# Reshaping a minibinder for a DUF2019 protein

The surface this binder covered, on a DUF2019 domain-containing protein from Flavobacteriaceae, was built from helices and nearby loops. It combined an acidic patch with a largely hydrophobic stretch of leucine, isoleucine, methionine and phenylalanine side chains.

The target sequence: MHFENINQAKKELVEAILIQHKALLEDDDKTQENSINRAFKIDEYITQNFDLKEMKDLLMYNDPGVKSWIANMLLPIYEDISLEILNNIYKQNIPFISMSARAMFCKWKNEPISFD

The starting design, an 88-residue helical minibinder: ESSEELIDELRKKIKKKKKAVKKKKEEDEDDDEEKELEIIEALLVVINSLFPINNEKLIRAAIELADAEDEEEFKEKKKEVIDVLNEL

Predicted complex (target, then binder):
């Protein structure tokens, strides 16, 4: 896997996340599996090869799935805003995404994961 | 590798439950299995969102949850999945 610059990697990460969430809603197991695996690989590549500070603008992306993924990714460097985003998404009760945001929040805070 | 095979097994079991729940809805039957399916799907999404699909212990616990035969076993296996999640 290779990206010439972070903007190419950011675009492809966002696309993979969007495809993954659509596949979840449509019960498309093959697409969901392929797209989530791609998203994790791109996430890892960005973390290892680029400056995560350059991802900050994606915290404002107009999609809760992208917001929650990027907030989780940026917790080590933008903790307060990332936790606020994750908690806000949890409160929205969005299928699949809100429970993932809650789990990310609890794990970061070292609190037992609870969905009650 | 082996984690990918285990995830395939888990997805098959969830798909089988979805099919059974859909048939029961058409017969105006029972929402307990629908609630269990919703919990299993939510945990699968949590697993996929927090970790690369390579944690064998977690995937095996999720498979056992999907195989639960009654409400008591389901509650036990759900707790085990959450306990494993909390160890990671």
């Amino acid at each position: 896997m290779h990206f010439e610059n972070i903007n190419q990697a950011k675009k492809e990460l966002v696309e993979a996340i969007l495809i993954q969430h659509k596949a979840l809603l449509e019960d498309d197991d093959k697409t969901q599996e392929n797209s989530i695996n791609r998203a994790f690989k791109i996430d890892e590549y960005i973390t290892q090869n680029f400056d995560l500070k350059e991802m900050k603008d994606l915290l404002m992306y107009n999609d809760p799935g992208v917001k929650s993924w990027i907030a989780n990714m940026l917790l080590p460097i933008y903790e307060d805003i990332s936790l606020e985003i994750l908690n806000n998404i949890y409160k929205q009760n969005i299928p699949f995404i809100s429970m993932s945001a809650r789990a990310m929040f609890c794990k970061w805070k070292n609190e037992p994961i609870s969905f009650d | 590798e082996s984690s990918e095979e285990l995830i395939d097994e888990l997805r098959k079991k969830i798909k089988k439950k979805k099919k059974a729940v859909k048939k029961k809805k058409e017969e105006d039957e029972d929402d307990d299995e629908e609630k269990e399916l919703e919990i299993i799907e939510a945990l699968l999404v949590v697993i996929n969102s927090l970790f690369p699909i390579n944690n064998e212990k977690l995937i095996r616990a999720a498979i056992e949850l999907a195989d639960a035969e009654d409400e008591e076993e389901f509650k036990e296996k759900k707790k085990e999945v959450i306990d494993v999640l909390n160890e990671l």

All structures and binding effects here were computed rather than measured, and may be mistaken. A script chose the swaps, making each variant from the working design, the best binder up to that point. Swapped residues always belong to the binder.

Variant 1. Ser49 to Tyr and Leu50 to Ala in helix 2 came with Lys78 to Phe in helix 4. The serine had hydrogen-bonded to target Ser100, the leucine had rested on target Met104, and the lysine had no lasting partner. Predicted binding was stronger than at the start, and this became the working design. Tyr49 brushed target Ile36, Phe40, Ser100 and Met104, Ala50 lost contact, and Phe78 met target Phe115. The aromatic rings may have covered more hydrophobic surface, though no swap was tested alone.

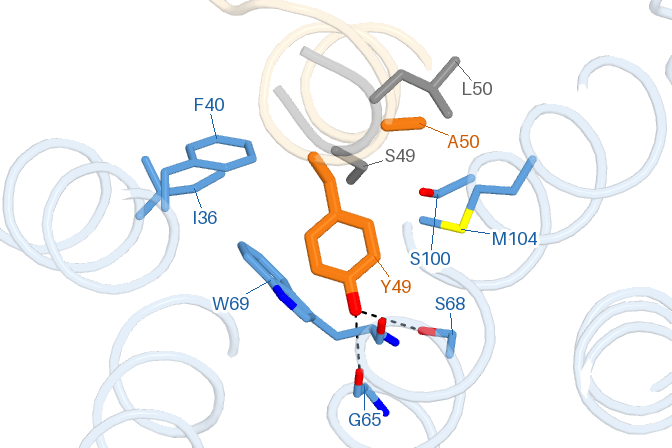
Ser49 to Tyr and Leu50 to Ala near target Ile36, Phe40, Ser100 and Met104, with old side chains gray, new ones orange and target residues blue. Dashes in these pictures mark polar contacts in a single prediction; the discussion ignores those that don't recur across predictions.

Variant 2. Lys15 to Glu, Ala42 to Arg and Tyr49 to Thr changed, respectively, a helix 1 salt bridge to target Asp29, a helix 2 contact with target Met99, and the tyrosine's light contacts. Relative to the working design, they were predicted to strongly disfavor complex formation. The binder could not be placed reliably, but repulsion between Glu15 and target Asp29 was one plausible cause.

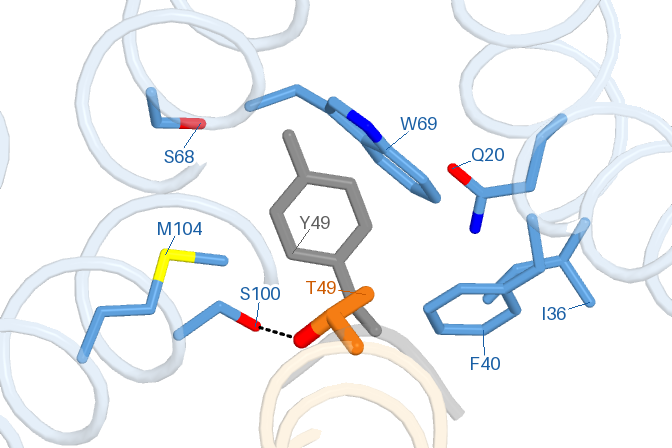
Tyr49 to Thr near target Gln20, Ile36, Trp69 and Ser100.

Variant 3. Ala42 to Leu, Asn48 to Ser and Ile82 to Gly replaced residues touching target Met99, Ile36 (lightly) and Phe115, respectively. The prediction marked the set as affinity-reducing. No dependable structure emerged, though glycine would remove a hydrophobic contact and could loosen helix 4.

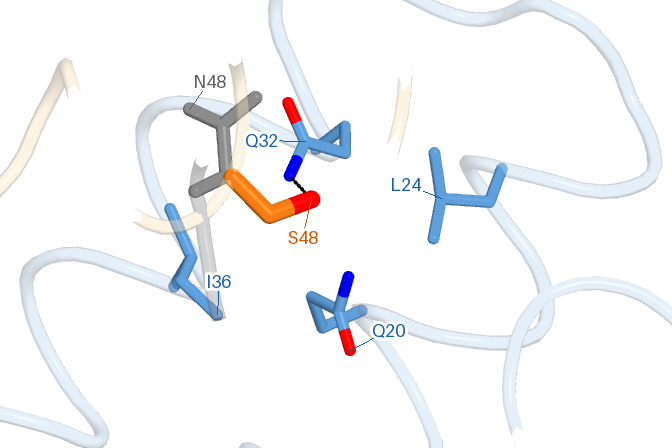
Asn48 to Ser near target Gln20, Leu24, Gln32 and Ile36.

Variant 4. Val45 to Gly removed a helix 2 side chain that lay against target Leu24. Computed binding rose, and the swap was kept. Gly45 only grazed target Phe96 and Ser100, but binder Tyr49 gained packing against target Gln20 and Phe96, plus a hydrogen bond to that glutamine. Glycine usually costs helix stability, yet here it probably made room for the tyrosine, one turn along, to settle in.

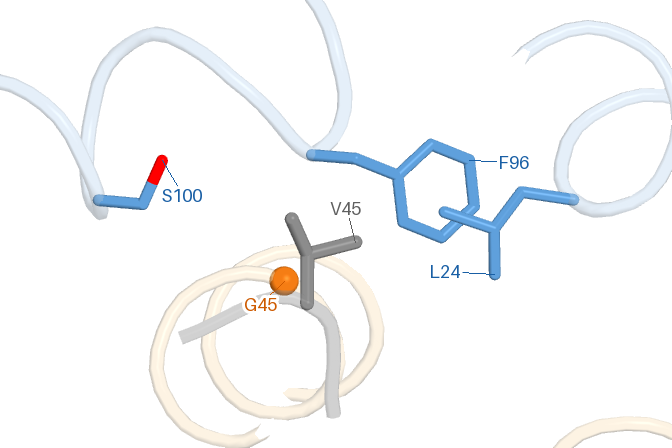
Val45 to Gly near target Leu24, Phe96 and Ser100.

Variant 5. Leu43 to Val and Gly45 to Asn altered light contacts, the first with target Met99 and the second with target Phe96 and Ser100. Binding was predicted to be far weaker than the working design's. There was no trustworthy model to inspect, but asparagine may have crowded the space opened at binder position 45.

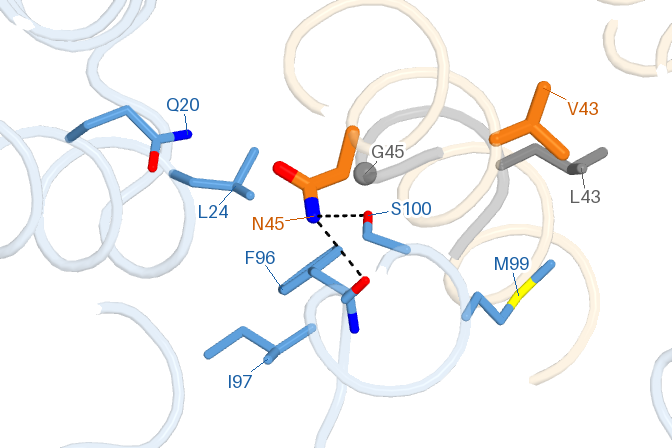
Gly45 to Asn and Leu43 to Val near target Phe96, Met99 and Ser100.

Variant 6. Arg11 to Ser was paired with Leu85 to Met. The arginine, in helix 1, had formed a salt bridge with target Asp29 and a hydrogen bond with target Gln32, while the leucine, in helix 4, lay against target Ile113 and Phe115. In the calculation, the pair seemed to disfavor the complex heavily. Met85 kept both partners whereas Ser11 hardly reached target Asp29, making the lost arginine the likelier cause.

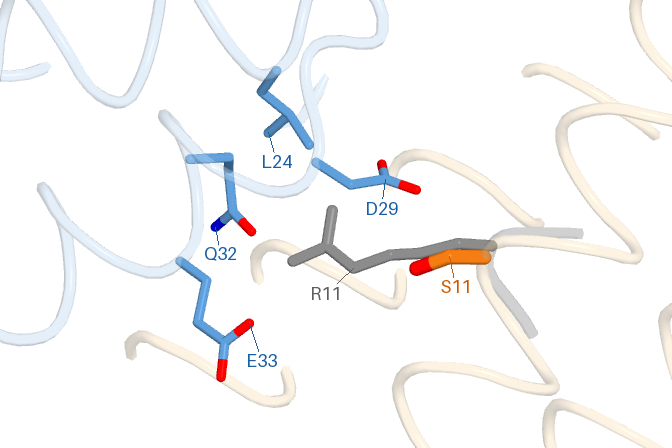
Arg11 to Ser near target Asp29, Gln32 and Glu33.

Variant 7. Lys18 to Asn, Ala42 to His, Tyr49 to Thr and Leu85 to Val came together. On the target, the lysine had paired with Asp27, the alanine had touched Met99, the tyrosine had nestled among Gln20, Trp69 and their neighbors, and the leucine had met Ile113 and Phe115. The computed effect was sharply affinity-reducing. The binding geometry was uncertain, but losing both a charge and a well-surrounded ring could have been costly.

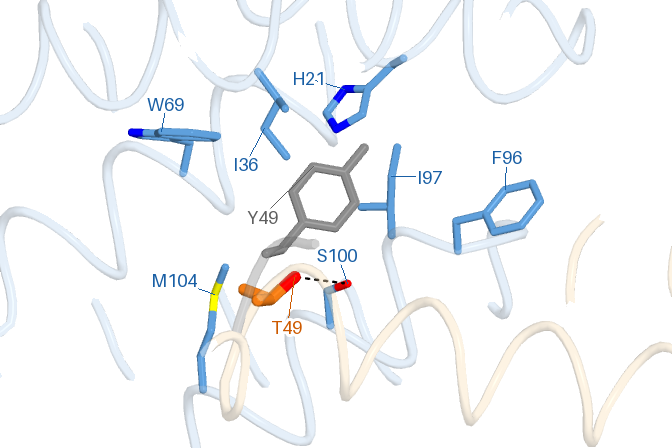
Tyr49 to Thr near target Ile36, Trp69, Phe96 and Ser100.

Variant 8. Gly45 to Phe and Asn48 to Ile put hydrophobic groups where glycine had skimmed target Phe96 and Ser100 and asparagine had leaned on target Ile36. Predicted binding dropped. Phe45 pressed against target Leu24, Phe96, Ile97 and Ser100, but Ile48 made only glancing contacts, and binder Arg11 and Leu44 lost packing. The ring may have gained its contacts at the expense of the overall fit.

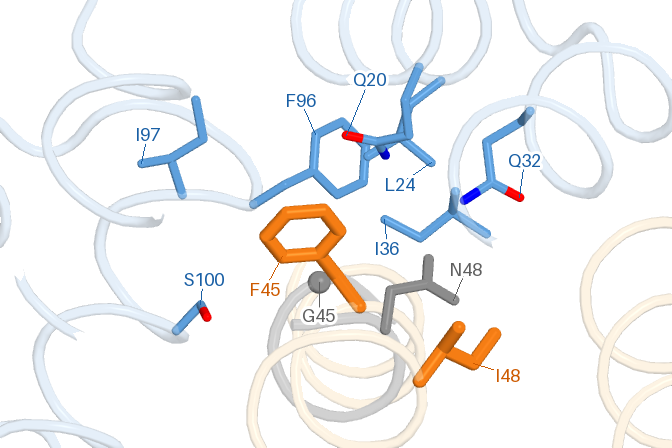
Gly45 to Phe and Asn48 to Ile near target Leu24, Ile36, Phe96 and Ile97.

Variant 9. Ala42 to Ile, Ala50 to Gly and Ile82 to Lys changed residues contacting target Met99, Lys107 (through a backbone hydrogen bond) and Phe115, respectively. Expected binding was much weaker than the working design's. No convincing complex resulted, perhaps because lysine suited the hydrophobic site poorly or glycine frayed the end of helix 2.

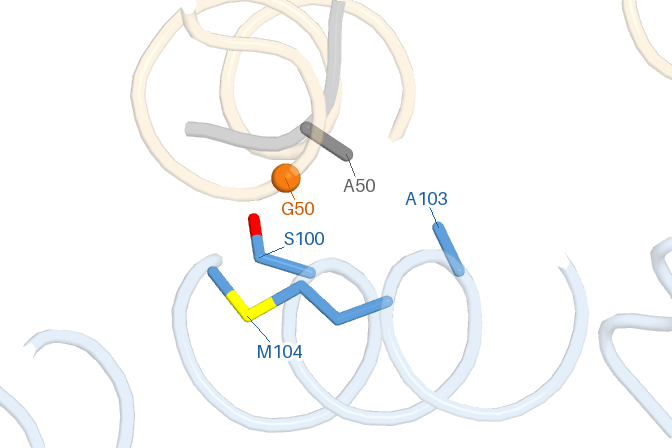
Ala50 to Gly near target Ser100, Ala103 and Met104.

Variant 10. Ala42 to Asp and Ile82 to Val replaced side chains resting on target Met99 and Phe115. They were predicted to favor complex formation greatly, and both entered the working design. The old contacts survived, Asp42 added a hydrogen bond to the backbone of target Phe96, and binder Leu43 and Phe78 closed onto target Met99. A carboxylate suits an exposed backbone NH in a loop, so the aspartate probably helped anchor helix 2, although the valine may have contributed.

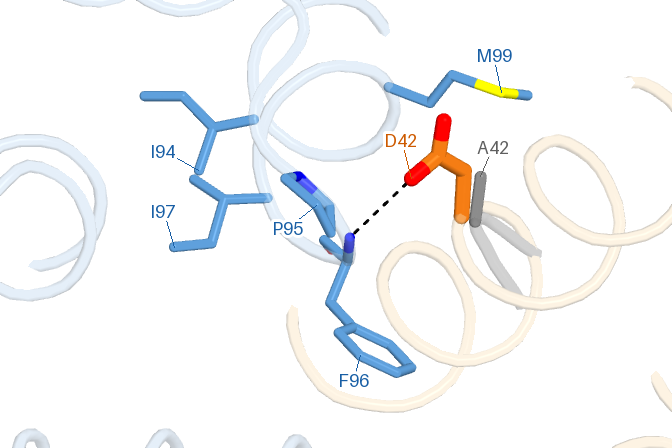
Ala42 to Asp near target Pro95, Phe96 and Met99.

Variant 11. Glu1 to Gln neutralized the binder's first side chain, which had no regular contact with the target. The prediction was essentially affinity-neutral, and the swap was not kept. Gln1 also stayed clear of the interface, which likely explained the result.

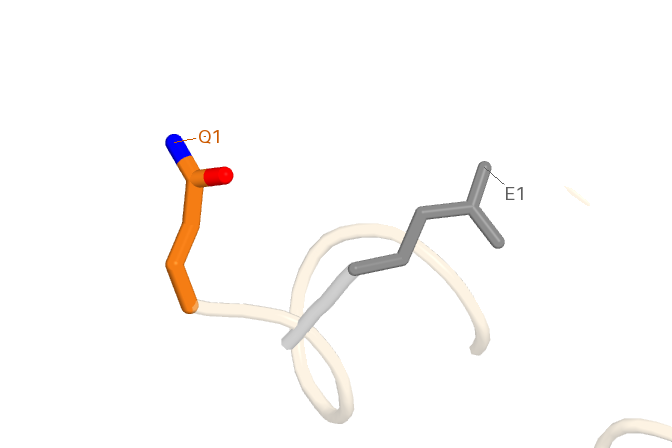
Glu1 to Gln, with the old binder overlaid on the new pose and no target residue close enough to draw.

Variant 12. Glu4 to Asn, Ile39 to Ala and Asp42 to Ala were combined. The glutamate had no stable partner, the isoleucine had grazed target Met99, and the aspartate had bonded to the backbone of target Phe96. Modelled binding fell steeply. Ala42 still touched target Met99 but could not make the hydrogen bond, and binder Leu43, Val46 and Asn48 lost packing. Since Val82 remained, this supported the aspartate's importance without isolating it.

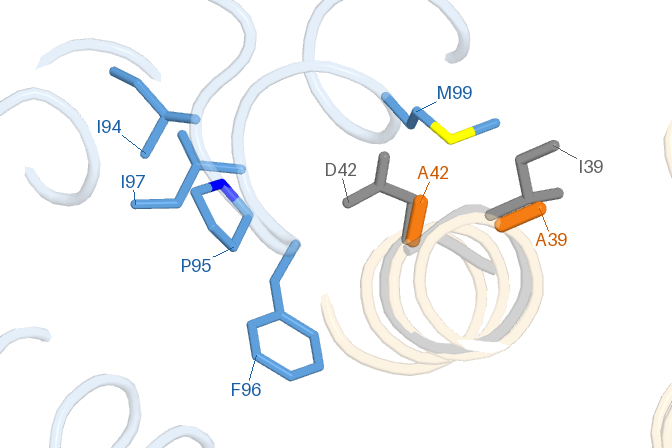
Asp42 to Ala and Ile39 to Ala near target Pro95, Phe96 and Met99.

Variant 13. Asp32 to Glu lengthened a residue outside the interface, and Gly45 to Ala added a methyl group beside target Phe96 and Ser100. Computed binding came out far weaker than the working design's. Glu32 made no lasting contact, Ala45 sat against target Phe96, and binder Asp8 neared the like-charged target Glu33. Even a methyl may have shifted the fit, though the contacts did not explain so large a loss.

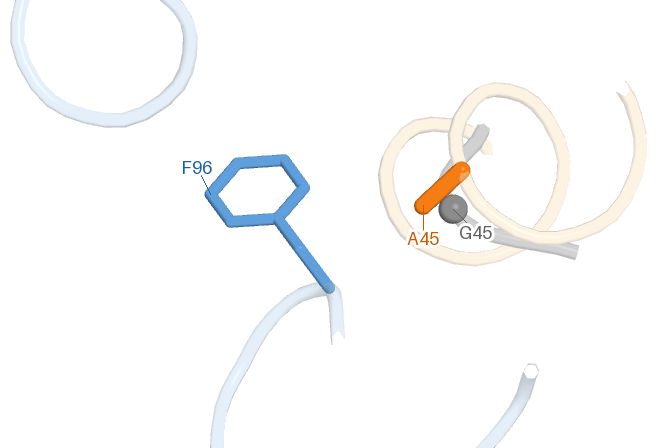
Gly45 to Ala beside target Phe96.

Variant 14. Arg11 to Met, Lys15 to Gln, Leu44 to Val and Asn86 to Arg spanned the interface. On the target, the two basic residues had engaged Asp27, Asp29 and Gln32, the leucine had touched Leu24, and the asparagine had bonded to the Ile113 backbone. The set was predicted to disfavor the complex severely. The binder's placement was unresolved, but removing positive charges opposite the acidic patch probably contributed.

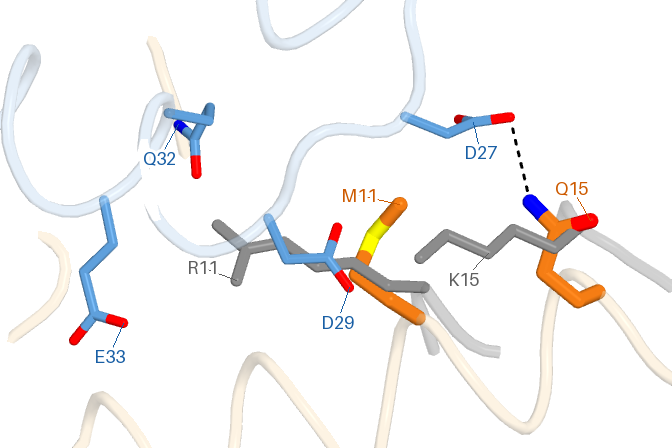
Arg11 to Met and Lys15 to Gln near target Asp27, Asp29, Gln32 and Glu33.

Variant 15. Asp31 to Glu changed a loop residue with no persistent target partner. It was computed to be about affinity-neutral and was left behind. Glu31 kept the charge and stayed off the target, so presumably little changed.

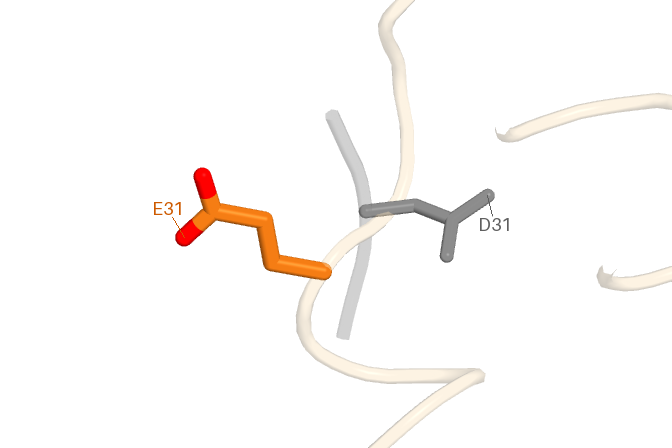
Asp31 to Glu, with no target residue near enough to show.

Variant 16. Lys18 to Arg, Asp32 to Glu, Ile40 to Leu and Asn48 to Leu arrived together. The lysine had paired with target Asp27, the asparagine had touched target Ile36, and the others lay outside the interface. Predicted binding rose, and all four were carried forward. Arg18 preserved the salt bridge, while Leu48 took over packing against target Leu24 from binder Leu44. That hydrophobic pairing was a plausible but unproven source of the gain.

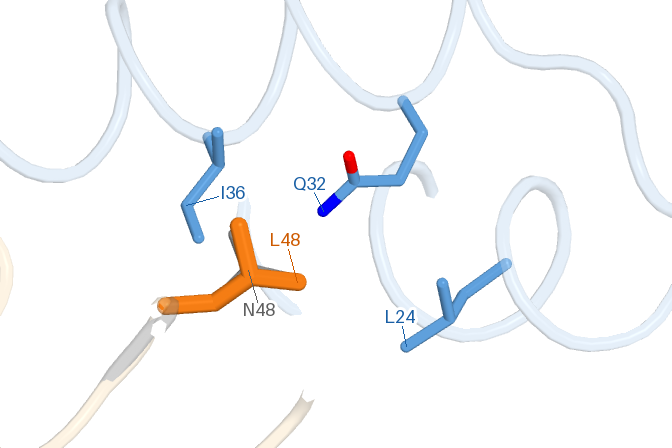
Asn48 to Leu near target Leu24, Gln32 and Ile36.

Variant 17. The swaps were Arg11 to Tyr, Asp42 to Val, Ala50 to Thr and Phe78 to Met. The first three residues had made polar links to target Asp29 and Gln32, Phe96, and Lys107, while the phenylalanine lay against target Met99 and Phe115. Modelled binding was much weaker than the working design's. No reliable arrangement was found, but tyrosine could not supply the arginine's salt bridge, nor valine the aspartate's hydrogen bond.

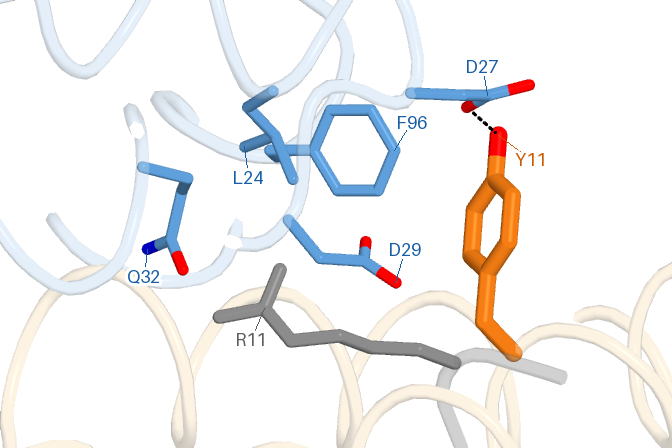
Arg11 to Tyr near target Asp27, Asp29 and Gln32.

Variant 18. Leu48 to Ser, Phe78 to Ile and Val82 to Met changed one residue touching target Leu24 and two touching target Phe115. By prediction, they strongly disfavored complex formation. Ser48 hydrogen-bonded to target Gln32, Ile78 lost contact, and Met82 reached target Ser114 and Phe115. Binder Asp42 and Ala50 lost their hydrogen bonds as helix 2 met target Phe115, suggesting a shift to a poorer fit.

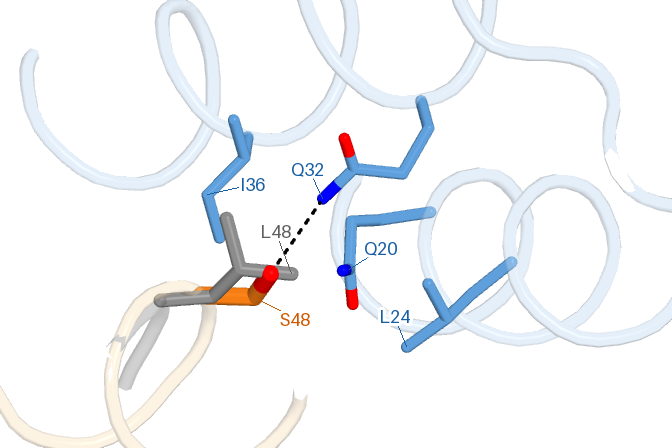
Leu48 to Ser near target Gln20, Leu24, Gln32 and Ile36.

Variant 19. Leu44 to Arg, Val82 to Leu and Asn86 to Phe enlarged three side chains. On the target, the leucine had brushed Leu24 and Phe96, the valine had met Phe115, and the asparagine had lain against Pro112 and Ile113. The predicted effect was strongly affinity-reducing. The complex was too uncertain to interpret, though phenylalanine could not replace the asparagine's hydrogen bond to the target backbone.

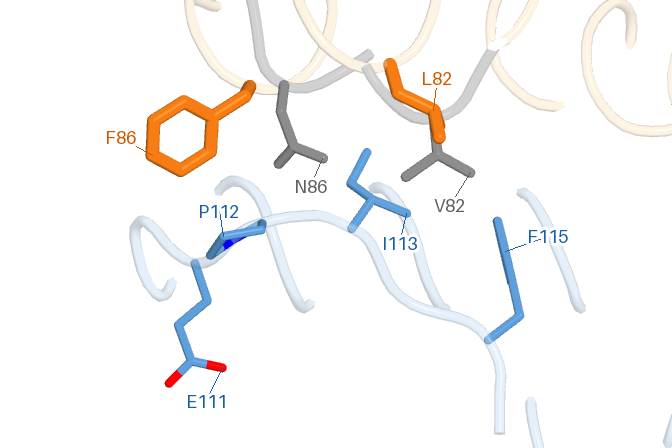
Asn86 to Phe and Val82 to Leu near target Pro112, Ile113 and Phe115.

The best design overall was variant 16, with predicted binding far stronger than at the start. It carried Tyr49, Ala50 and Phe78 from variant 1, Gly45 from variant 4, Asp42 and Val82 from variant 10, and its own Arg18, Glu32, Leu40 and Leu48.

Its sequence: ESSEELIDELRKKIKKKRKAVKKKKEEDEDDEEEKELEILEDLLGVILYAFPINNEKLIRAAIELADAEDEEEFKEKFKEVVDVLNEL

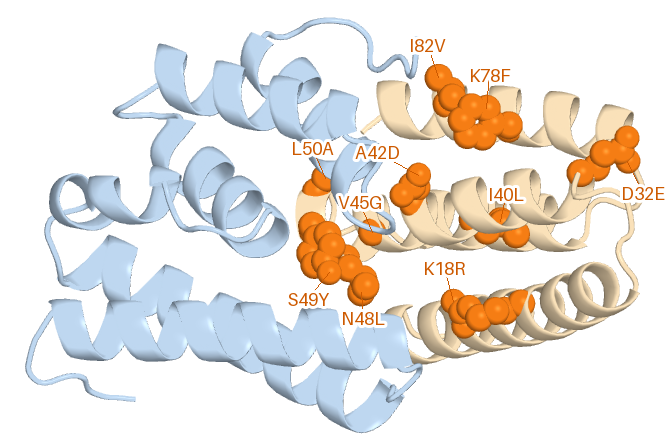
The final complex, with the target pale blue, the binder pale orange and side chains that differ from the start as orange spheres.

For this target, the predictions favored positive side chains at binder positions 11, 15 and 18, facing target Asp27 and Asp29. In helix 2 they favored aspartate at 42 for the backbone of target Phe96, glycine at 45, leucine at 48 against target Leu24, tyrosine at 49 reaching target Gln20, and alanine at 50. In helix 4 they favored hydrophobic residues at 78, 82 and 85 around target Phe115, with asparagine at 86 bonding to the backbone of target Ile113.

Of these preferences, only Gly45 was isolated by a single swap, so the rest remained inferences. The predictions argued against stripping positive charge from helix 1, giving up the hydrogen bonds to the target's loop backbones, shrinking binder Tyr49, or putting a side chain back at binder position 45, even one that made new contacts.